Engineer: The target is a bacterial enzyme, 6-carboxy-5,6,7,8-tetrahydropterin synthase, with this sequence: MYKLVITSKFSAAHRLVDYPGACARIHGHNWTVKVTVAAKDVDDNGMVVDLVELKRHIDACVDQFDHRVLNDVPPFDRLNPTSENIAKYLYDFISERIDIKVEEVQVAEVDDYAVIFSPPND

The binder is a nanobody that starts as: QVQLVESGGGLVQTGDSLRLSCAASGRTFIKLPTGWFRQAPGKERELVAAIKVVNGKTYYADFAKGRFTISRDNAKNMLYLRMSSLKPEDTAVYYCAAMATVIFSLDPSSFKYWGQGTQVTVSS

Here is the predicted structure of the unmutated complex.
């Protein structure tokens, strides 16, 4: 099993609605998104996919949040823009737009910690 | 390189069923999203159906929903289109197509590999 990791970044502000702390005020982060895809086999060139092409596509998916206030960008105009909700949203958004298994999406607002979303086990 | 060869077209009557087949060569076919397109004389090529590899999710044009079924057999490197309740409006050349990459889009420009086409003619 090959697992491929793509890192993408965006700069955005957010606030957490109904939160009892400093995060209720608008503030910004340099967000890091890591997308892990998986495949069993390689092609005749020994590659799962063209990683440069896949990164360009993932960067385009993530770019919807770049230089934005997340609370103004759907679905975060109705859903709190937490790392958990961002990770799940990006998992679904990217999975619909590529034909390779997405294992997980990791979202970090700072270097110290991250949230990983992966679908529940069946 | 992917090479695609359609078969199973022909002349049928309104209400008939027909199964189109697409034989593919190369390991890349089993990893790429695929679809069927059609082109009637004087019209633009239009999507009929598409299918993903990763989860087998299918997509159909409105005219195909409920009448046509796309499927894959990865062991045989085959793509199929089962067409039922055929109408004269379904008369066209049908093309098997595969995308260039795992980036998924239903736009015809996203499809790199095309077969030569097979004629389907539905008489009234």
């Amino acid at each position: 099993m090959y697992k491929l990791v793509i890192t993408s970044k965006f700069s955005a502000a957010h606030r957490l609605v109904d939160y009892p702390g400093a995060c209720a005020r608008i503030h910004g982060h340099n967000w890091t998104v890591k997308v892990t895809v998986a495949a069993k086999d390689v092609d005749d060139n020994g590659m799962v996919v063209d990683l440069v092409e896949l990164k360009r596509h993932i960067d385009a998916c993530v770019d919807q949040f770049d230089h934005r206030v997340l609370n103004d960008v759907p679905p975060f105009d109705r859903l709190n823009p937490t790392s958990e909700n961002i990770a799940k949203y990006l998992y679904d958004f990217i999975s619909e737009r590529i034909d390779i298994k997405v294992e997980e999406v990791q979202v970090a607002e700072v270097d110290d910690y991250a949230v990983i979303f992966s679908p529940p086990n069946d | 390189q992917v090479q695609l060869v359609e078969s199973g077209g022909g002349l049928v009557q309104t209400g008939d069923s027909l199964r189109l087949s697409c034989a593919a060569s190369g390991r890349t076919f089993i990893k790429l999203p695929t679809g069927w397109f059609r082109q009637a004389p004087g019209k633009e090529r239009e999507l009929v159906a598409a299918i993903k590899v990763v989860n087998g999710k299918t997509y159909y044009a409105d005219f195909a929903k409920g009448r046509f079924t796309i499927s894959r057999d990865n062991a045989k490197n085959m793509l199929y289109l089962r067409m039922s309740s055929l109408k004269p409006e379904d008369t066209a050349v049908y093309y098997c197509a595969a995308m260039a990459t795992v980036i998924f889009s239903l736009d015809p420009s996203s499809f790199k590999y095309w077969g030569q086409g097979t004629q389907v003619t539905v008489s009234s």

Where is the site?

Analyst: It spans target helix residues E53, L54, H57 and S95 to R97, and loop residues D41 to D44, M47 to V49 and I98 to K101. Numbering is sequential along each chain, with no antibody scheme. All structures and outcomes here are computed predictions rather than measurements.

Engineer: Would skipping Y59->I mean missing a better binder?

Analyst: No, predicted binding declines, so tyrosine stays. In CDR2, Y59 hydrogen-bonds to target E96. Isoleucine is shorter, has no hydroxyl and makes no lasting contact. Binder K52 also loses its hydrogen bond to the backbone of target S95.

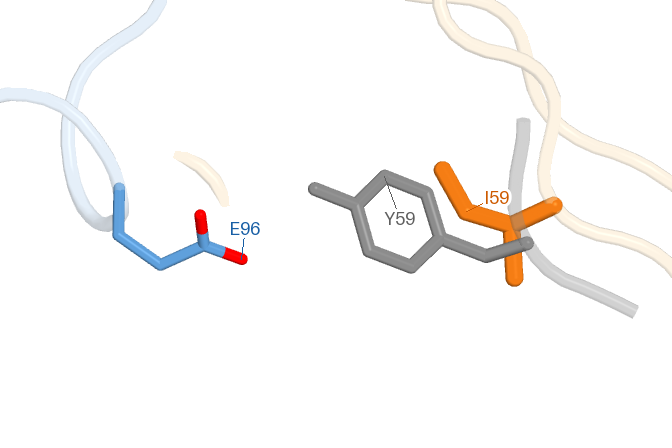
Y59->I beside target E96, with the old side chain gray, the new one orange and target residues blue. Each close-up shows one of several predicted models, with close polar atoms joined by dashes; the text follows the consensus of the predictions, so the two can differ.

Engineer: Summarise the consequence of P33->Y with I103->R.

Analyst: Greatly reduced binding is predicted, and both are dropped. P33 in CDR1 rests against target D99, and I103 in CDR3 against target H57. With both replaced, the nanobody has no reliable placement. Bulk at 33 or charge at 103 could be responsible, but this variant cannot separate them.

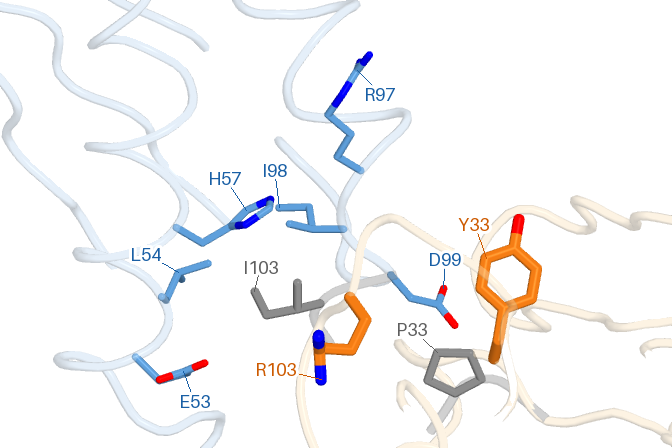
P33->Y and I103->R laid onto the earlier design's pose, with target E53, L54, H57 and R97 to D99.

Engineer: Up, down or flat after T28->K and V102->I?

Analyst: Flat in the prediction, so neither is kept. In CDR1, T28 grazes target D43, while lysine finds no steady partner. In CDR3, isoleucine preserves valine's packing on target V49, D99 and I100 and its backbone bond to D99. It also reaches target I98, and binder Y59 settles against target E96, without evident benefit.

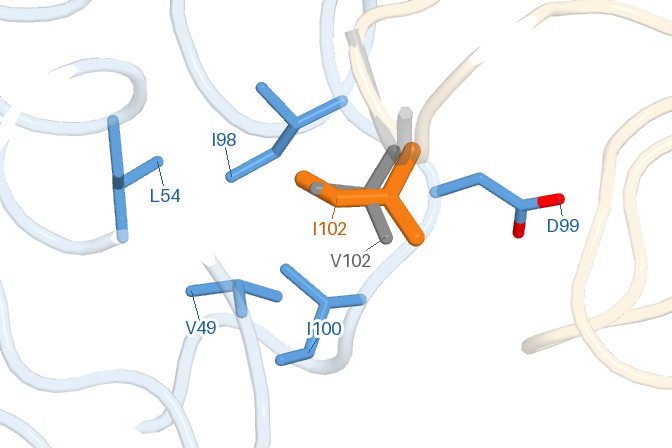
V102->I among target V49, L54, I98, D99 and I100.

Engineer: In which direction do R27->W and T28->W push binding?

Analyst: Nowhere much, as modelled. In CDR1, R27's hydrogen bond to the backbone of target V42 gives way to a glancing touch, and W28 makes no stable contact. Binder K52 gains a bond to the backbone of target I98, and binder I103 meets target E53, perhaps compensating. Neither mutation carries forward.

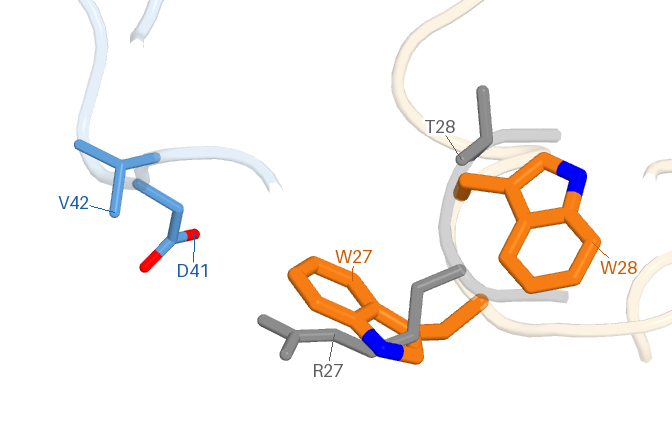
R27->W and T28->W near target D41 and V42, with the old binder laid onto the new pose.

Engineer: Would skipping L32->Y mean missing a better binder?

Analyst: Yes, it is predicted to bind better and becomes the best design so far. Both leucine and tyrosine at this CDR1 position only brush target D99. The gains lie elsewhere: binder K52 bonds to the backbone of target I98, binder Y59 packs against target E96, and binder T101 hydrogen-bonds to target E53. Tyrosine may help indirectly, by adjusting how the loops sit.

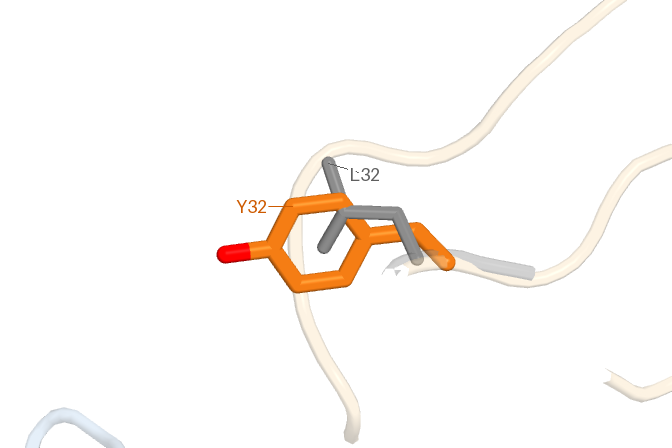
L32->Y, with no target residue close enough to draw.

Engineer: Sum up the effect of V53->I.

Analyst: Essentially unaltered binding is expected, and valine stays. This CDR2 residue hydrogen-bonds to target D99 through its backbone, which isoleucine does equally well. The extra carbon adds no contact, and binder Y59 loses its packing on target E96.

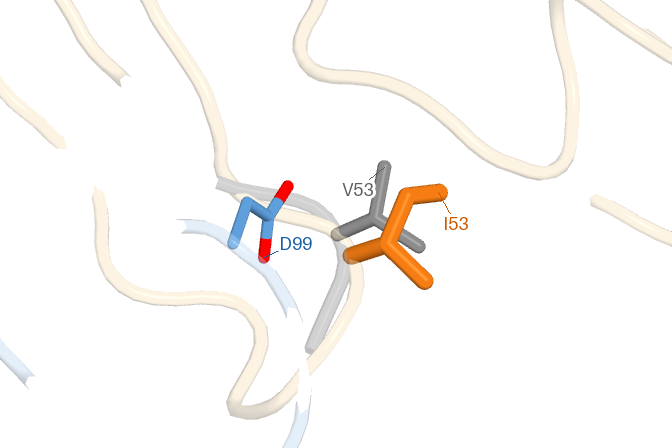
V53->I beside target D99.

Engineer: Up, down or flat after F104->S?

Analyst: Sharply down in the prediction, so phenylalanine stays. F104 in CDR3 pairs its backbone with that of target R97 and lies against R97 and I98. The serine variant has no dependable pose. Serine could make the same backbone bond in principle, so the missing hydrophobic bulk is the likely cause.

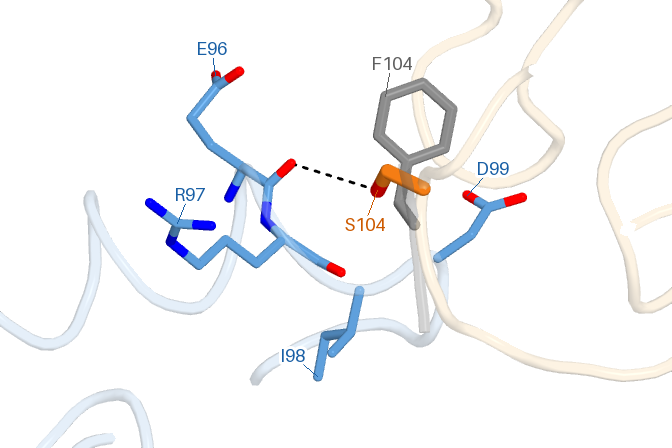
F104->S beside target E96, R97, I98 and D99.

Engineer: Which way does I103->Y push binding?

Analyst: Predicted binding stays put, so isoleucine remains. In the best design so far, I103 sits against target E53, L54 and H57. Tyrosine keeps these, reaches target I98 and hydrogen-bonds to the L54 backbone. However, binder K52 and F104 lose their contacts with I98, and binder T101 its bond to E53. The gains and losses appear to cancel.

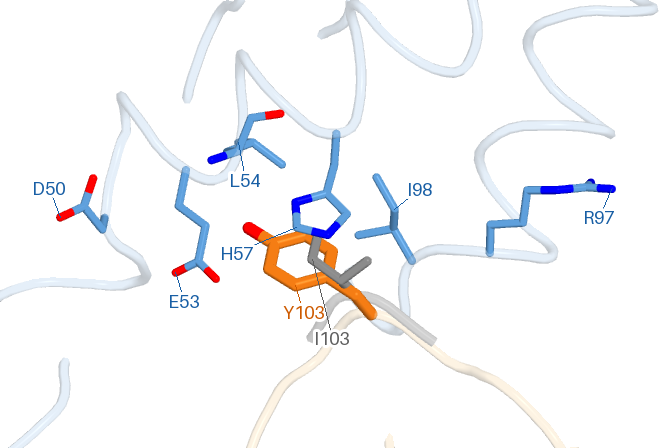
I103->Y among target D50, E53, L54, H57, R97 and I98.

Engineer: Would leaving out P33->K cost us a better binder?

Analyst: No, drop it; computed binding falls steeply. Proline packs against target D99, whereas lysine hardly reaches it, and binder V102 loses its packing there too. A positive charge might seem suited to an aspartate, but this spot probably has too little room for a long side chain.

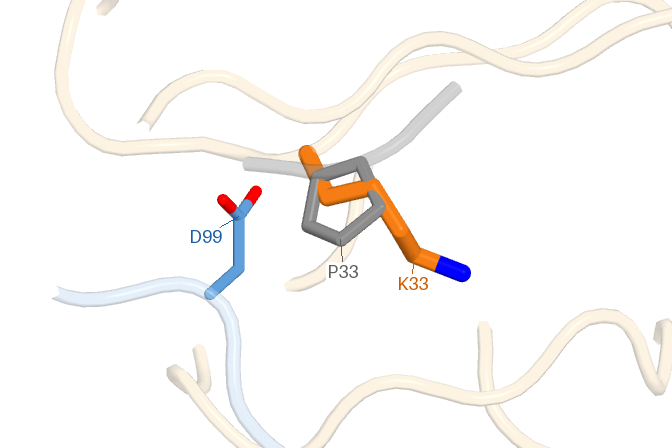
P33->K beside target D99.

Engineer: Summarise what I103->W does to binding.

Analyst: Little change is predicted, and it isn't adopted. Tryptophan retains isoleucine's contacts with target E53, L54 and H57 and adds V49 and I98. Meanwhile, binder V102 comes off V49, and binder T101 loses its bond to E53. This patch seems to accept large rings, but at the expense of neighbouring contacts.

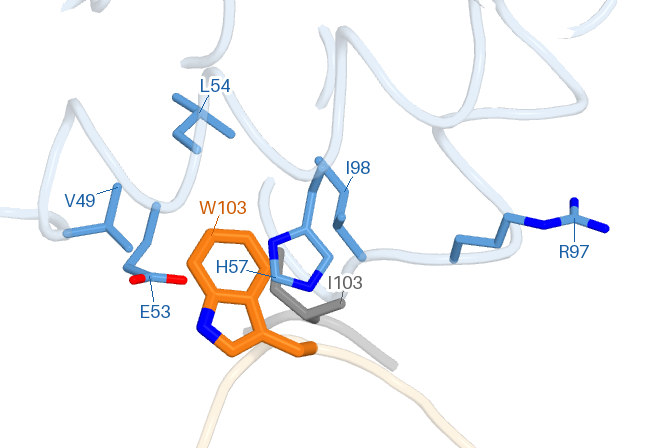
I103->W among target V49, E53, L54, H57, R97 and I98.

Engineer: Up, down or flat after Y32->D with F104->Y?

Analyst: Far down, as modelled, and both are discarded. Aspartate at 32 loses tyrosine's light touch on target D99, and binder Y59 loses both its bond and its packing with target E96. Y104 keeps phenylalanine's contacts with target R97 and I98. A negative charge near D99 could be unfavorable, as could the added hydroxyl at 104, but this variant isolates neither.

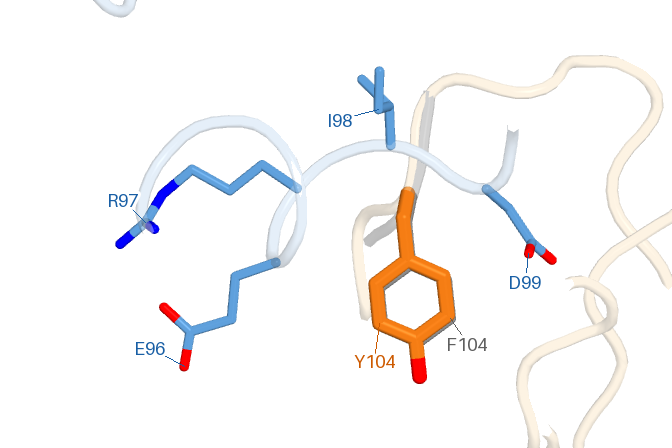
F104->Y beside target E96, R97, I98 and D99.

Engineer: In which direction does K31->N move binding?

Analyst: Neither way in the prediction, so it is set aside. In the starting design, K31 of CDR1 bonds to the backbone of target D41 and V42, but in the best design so far it only skims D43. Asparagine has no persistent contact, so probably little is given up. Packing of binder Y59 on target E96 and binder F104 on target R97 also lapses.

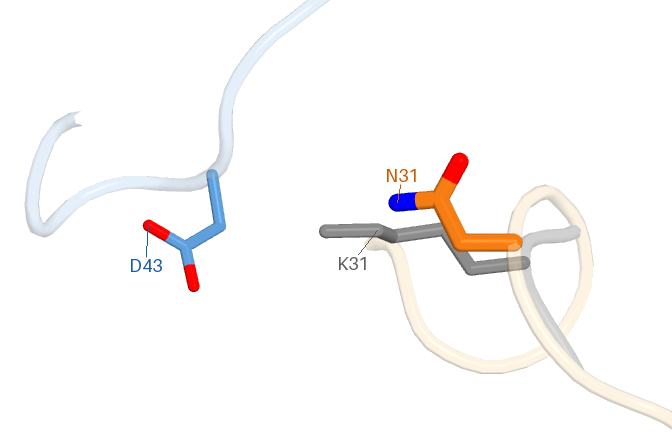
K31->N near target D43.

Engineer: I'm tempted to drop F104->L. Would that mean missing a better binder?

Analyst: No, it is predicted to bind about the same, and phenylalanine stays. Leucine keeps the backbone bond and packing with target R97 but no longer reaches I98. Binder V53 takes over from binder V54 in packing against target D99, while binder K52 loses its bond to the backbone of target E96 and binder Y59 its packing on that residue. Set beside serine, this suggests that hydrophobic bulk matters more here than an aromatic ring.

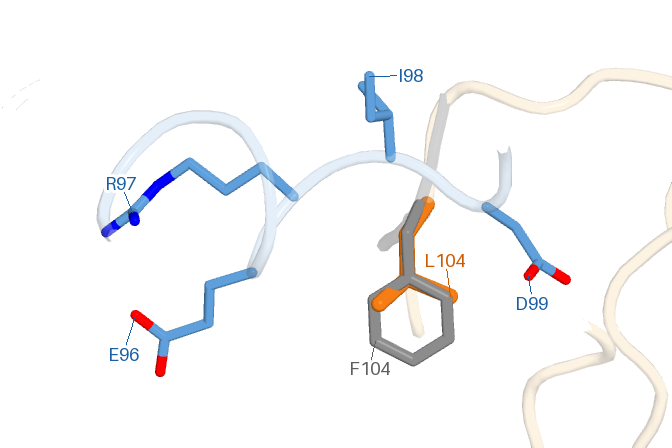
F104->L beside target E96, R97, I98 and D99.

Engineer: Summarise the binding consequence of K31->R.

Analyst: Predicted binding improves, and R31 joins Y32 in the best design so far. Where lysine skims target D43, arginine lies against it and hydrogen-bonds to the backbone of target V48. Its longer reach and flat group of hydrogen-bond donors plausibly suit this acidic loop.

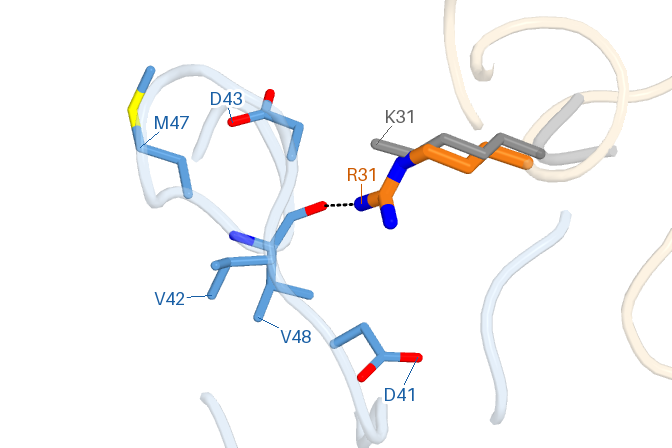
K31->R among target D41, V42, D43, M47 and V48.

Engineer: Up, down or flat after G56->D?

Analyst: Expected binding is flat, and glycine stays. Neither residue at this CDR2 position holds a contact with the target. Binder V53 gains packing against target D99, with no apparent advantage.

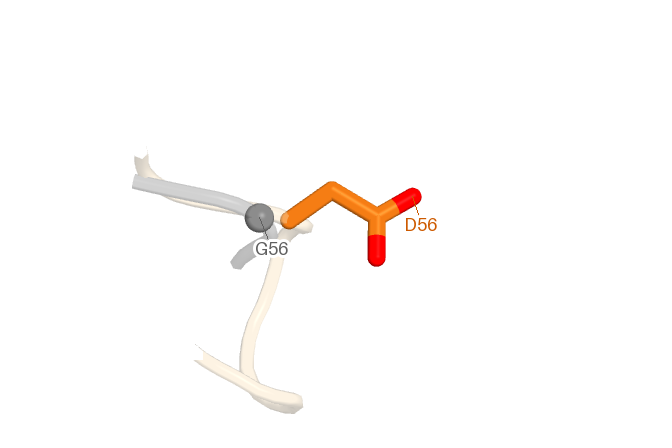
G56->D, with no target residue near enough to show.

Engineer: Which way do M99->R and F111->Y push binding?

Analyst: It stays about level, by prediction, and neither is retained. Both CDR3 positions lack steady target contacts before and after, which may be why the added charge and hydroxyl make little difference.

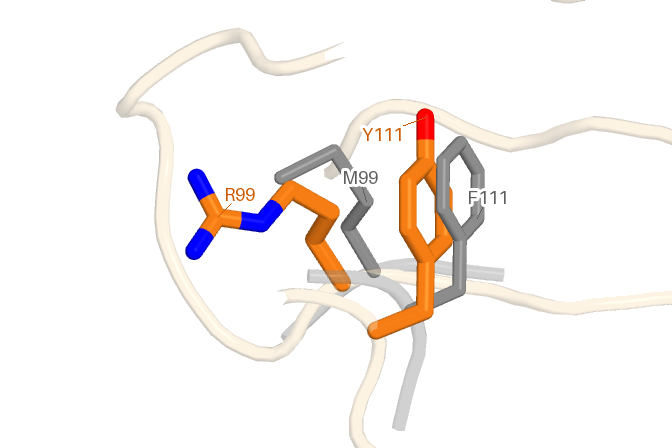
M99->R and F111->Y, with no target residue within drawing range.

Engineer: Would skipping V53->P mean missing a better binder?

Analyst: No, drop it; predicted binding falls sharply. Binder V53's backbone hydrogen-bonds to target D99, while the proline variant finds no convincing placement. Proline lacks the amide hydrogen needed to donate such a bond, and its ring may also distort CDR2.

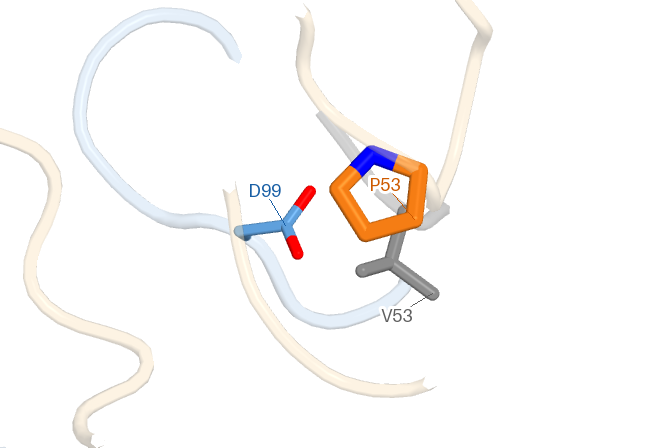
V53->P beside target D99.

Engineer: Summarise the effect of P33->A with V53->A.

Analyst: Enhanced binding is predicted, and both enter the best design so far. P33's packing on target D99 becomes a backbone hydrogen bond from A33, while A53 preserves valine's backbone bond to the same aspartate. Replacing proline frees an amide hydrogen, a plausible explanation, though neither mutation can be credited alone.

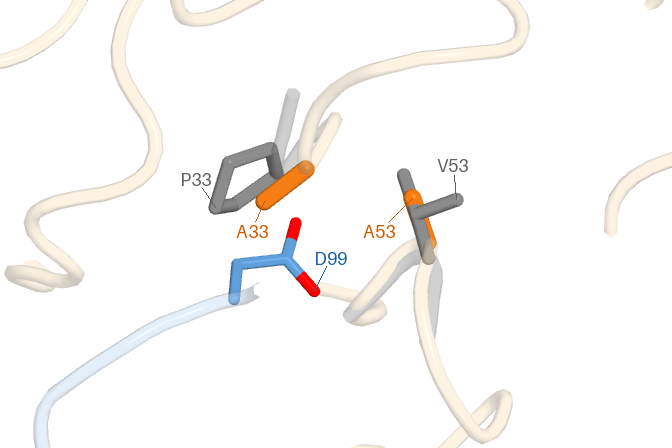
P33->A and V53->A beside target D99.

Engineer: Which design comes out best overall?

Analyst: The one carrying K31->R, L32->Y, P33->A and V53->A. It is predicted to bind far better than the start, with a confidently modelled interface. Its sequence is: QVQLVESGGGLVQTGDSLRLSCAASGRTFIRYATGWFRQAPGKERELVAAIKAVNGKTYYADFAKGRFTISRDNAKNMLYLRMSSLKPEDTAVYYCAAMATVIFSLDPSSFKYWGQGTQVTVSS

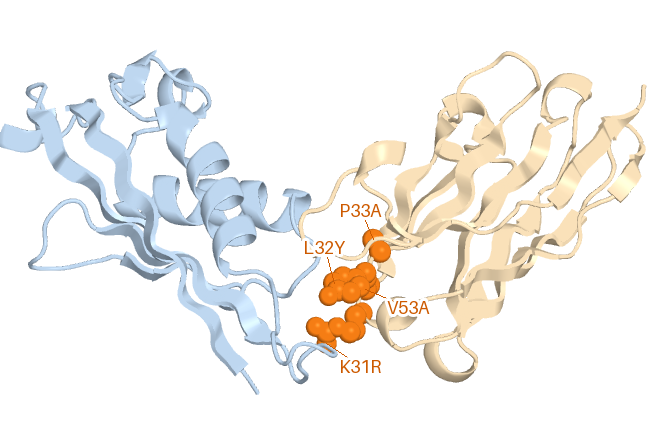
The whole final complex, target pale blue and binder pale orange, with the side chains that differ from the start as orange spheres.

Engineer: What does this target want from a binder?

Analyst: The predictions favor surrounding target D99 with backbone hydrogen bonds, from binder positions 33, 53, 54 and 102. Alanine at both 33 and 53 suits this arrangement. In CDR3, they favor hydrophobic side chains: valine or isoleucine at 102 against target V49 and I100, isoleucine at 103 against target E53, L54 and H57, and phenylalanine or leucine at 104 against target R97. Larger rings at 103 bring no net gain.

Polar contacts frame that core. Binder Y59 and K57 hold target E96, binder K52 bonds to the nearby target backbone, and binder T101 reaches target E53. Arginines at 27 and 31 meet the target's acidic loop at D44 and D43, and tyrosine at 32 appears to help indirectly.

The predictions disfavor proline at 53, lysine and probably other large side chains at 33, a small polar residue like serine at 104, and trading tyrosine at 59 for isoleucine. Aspartate at 32, arginine at 103 and tyrosine at 104 remain suspect, since each fares poorly alongside another mutation.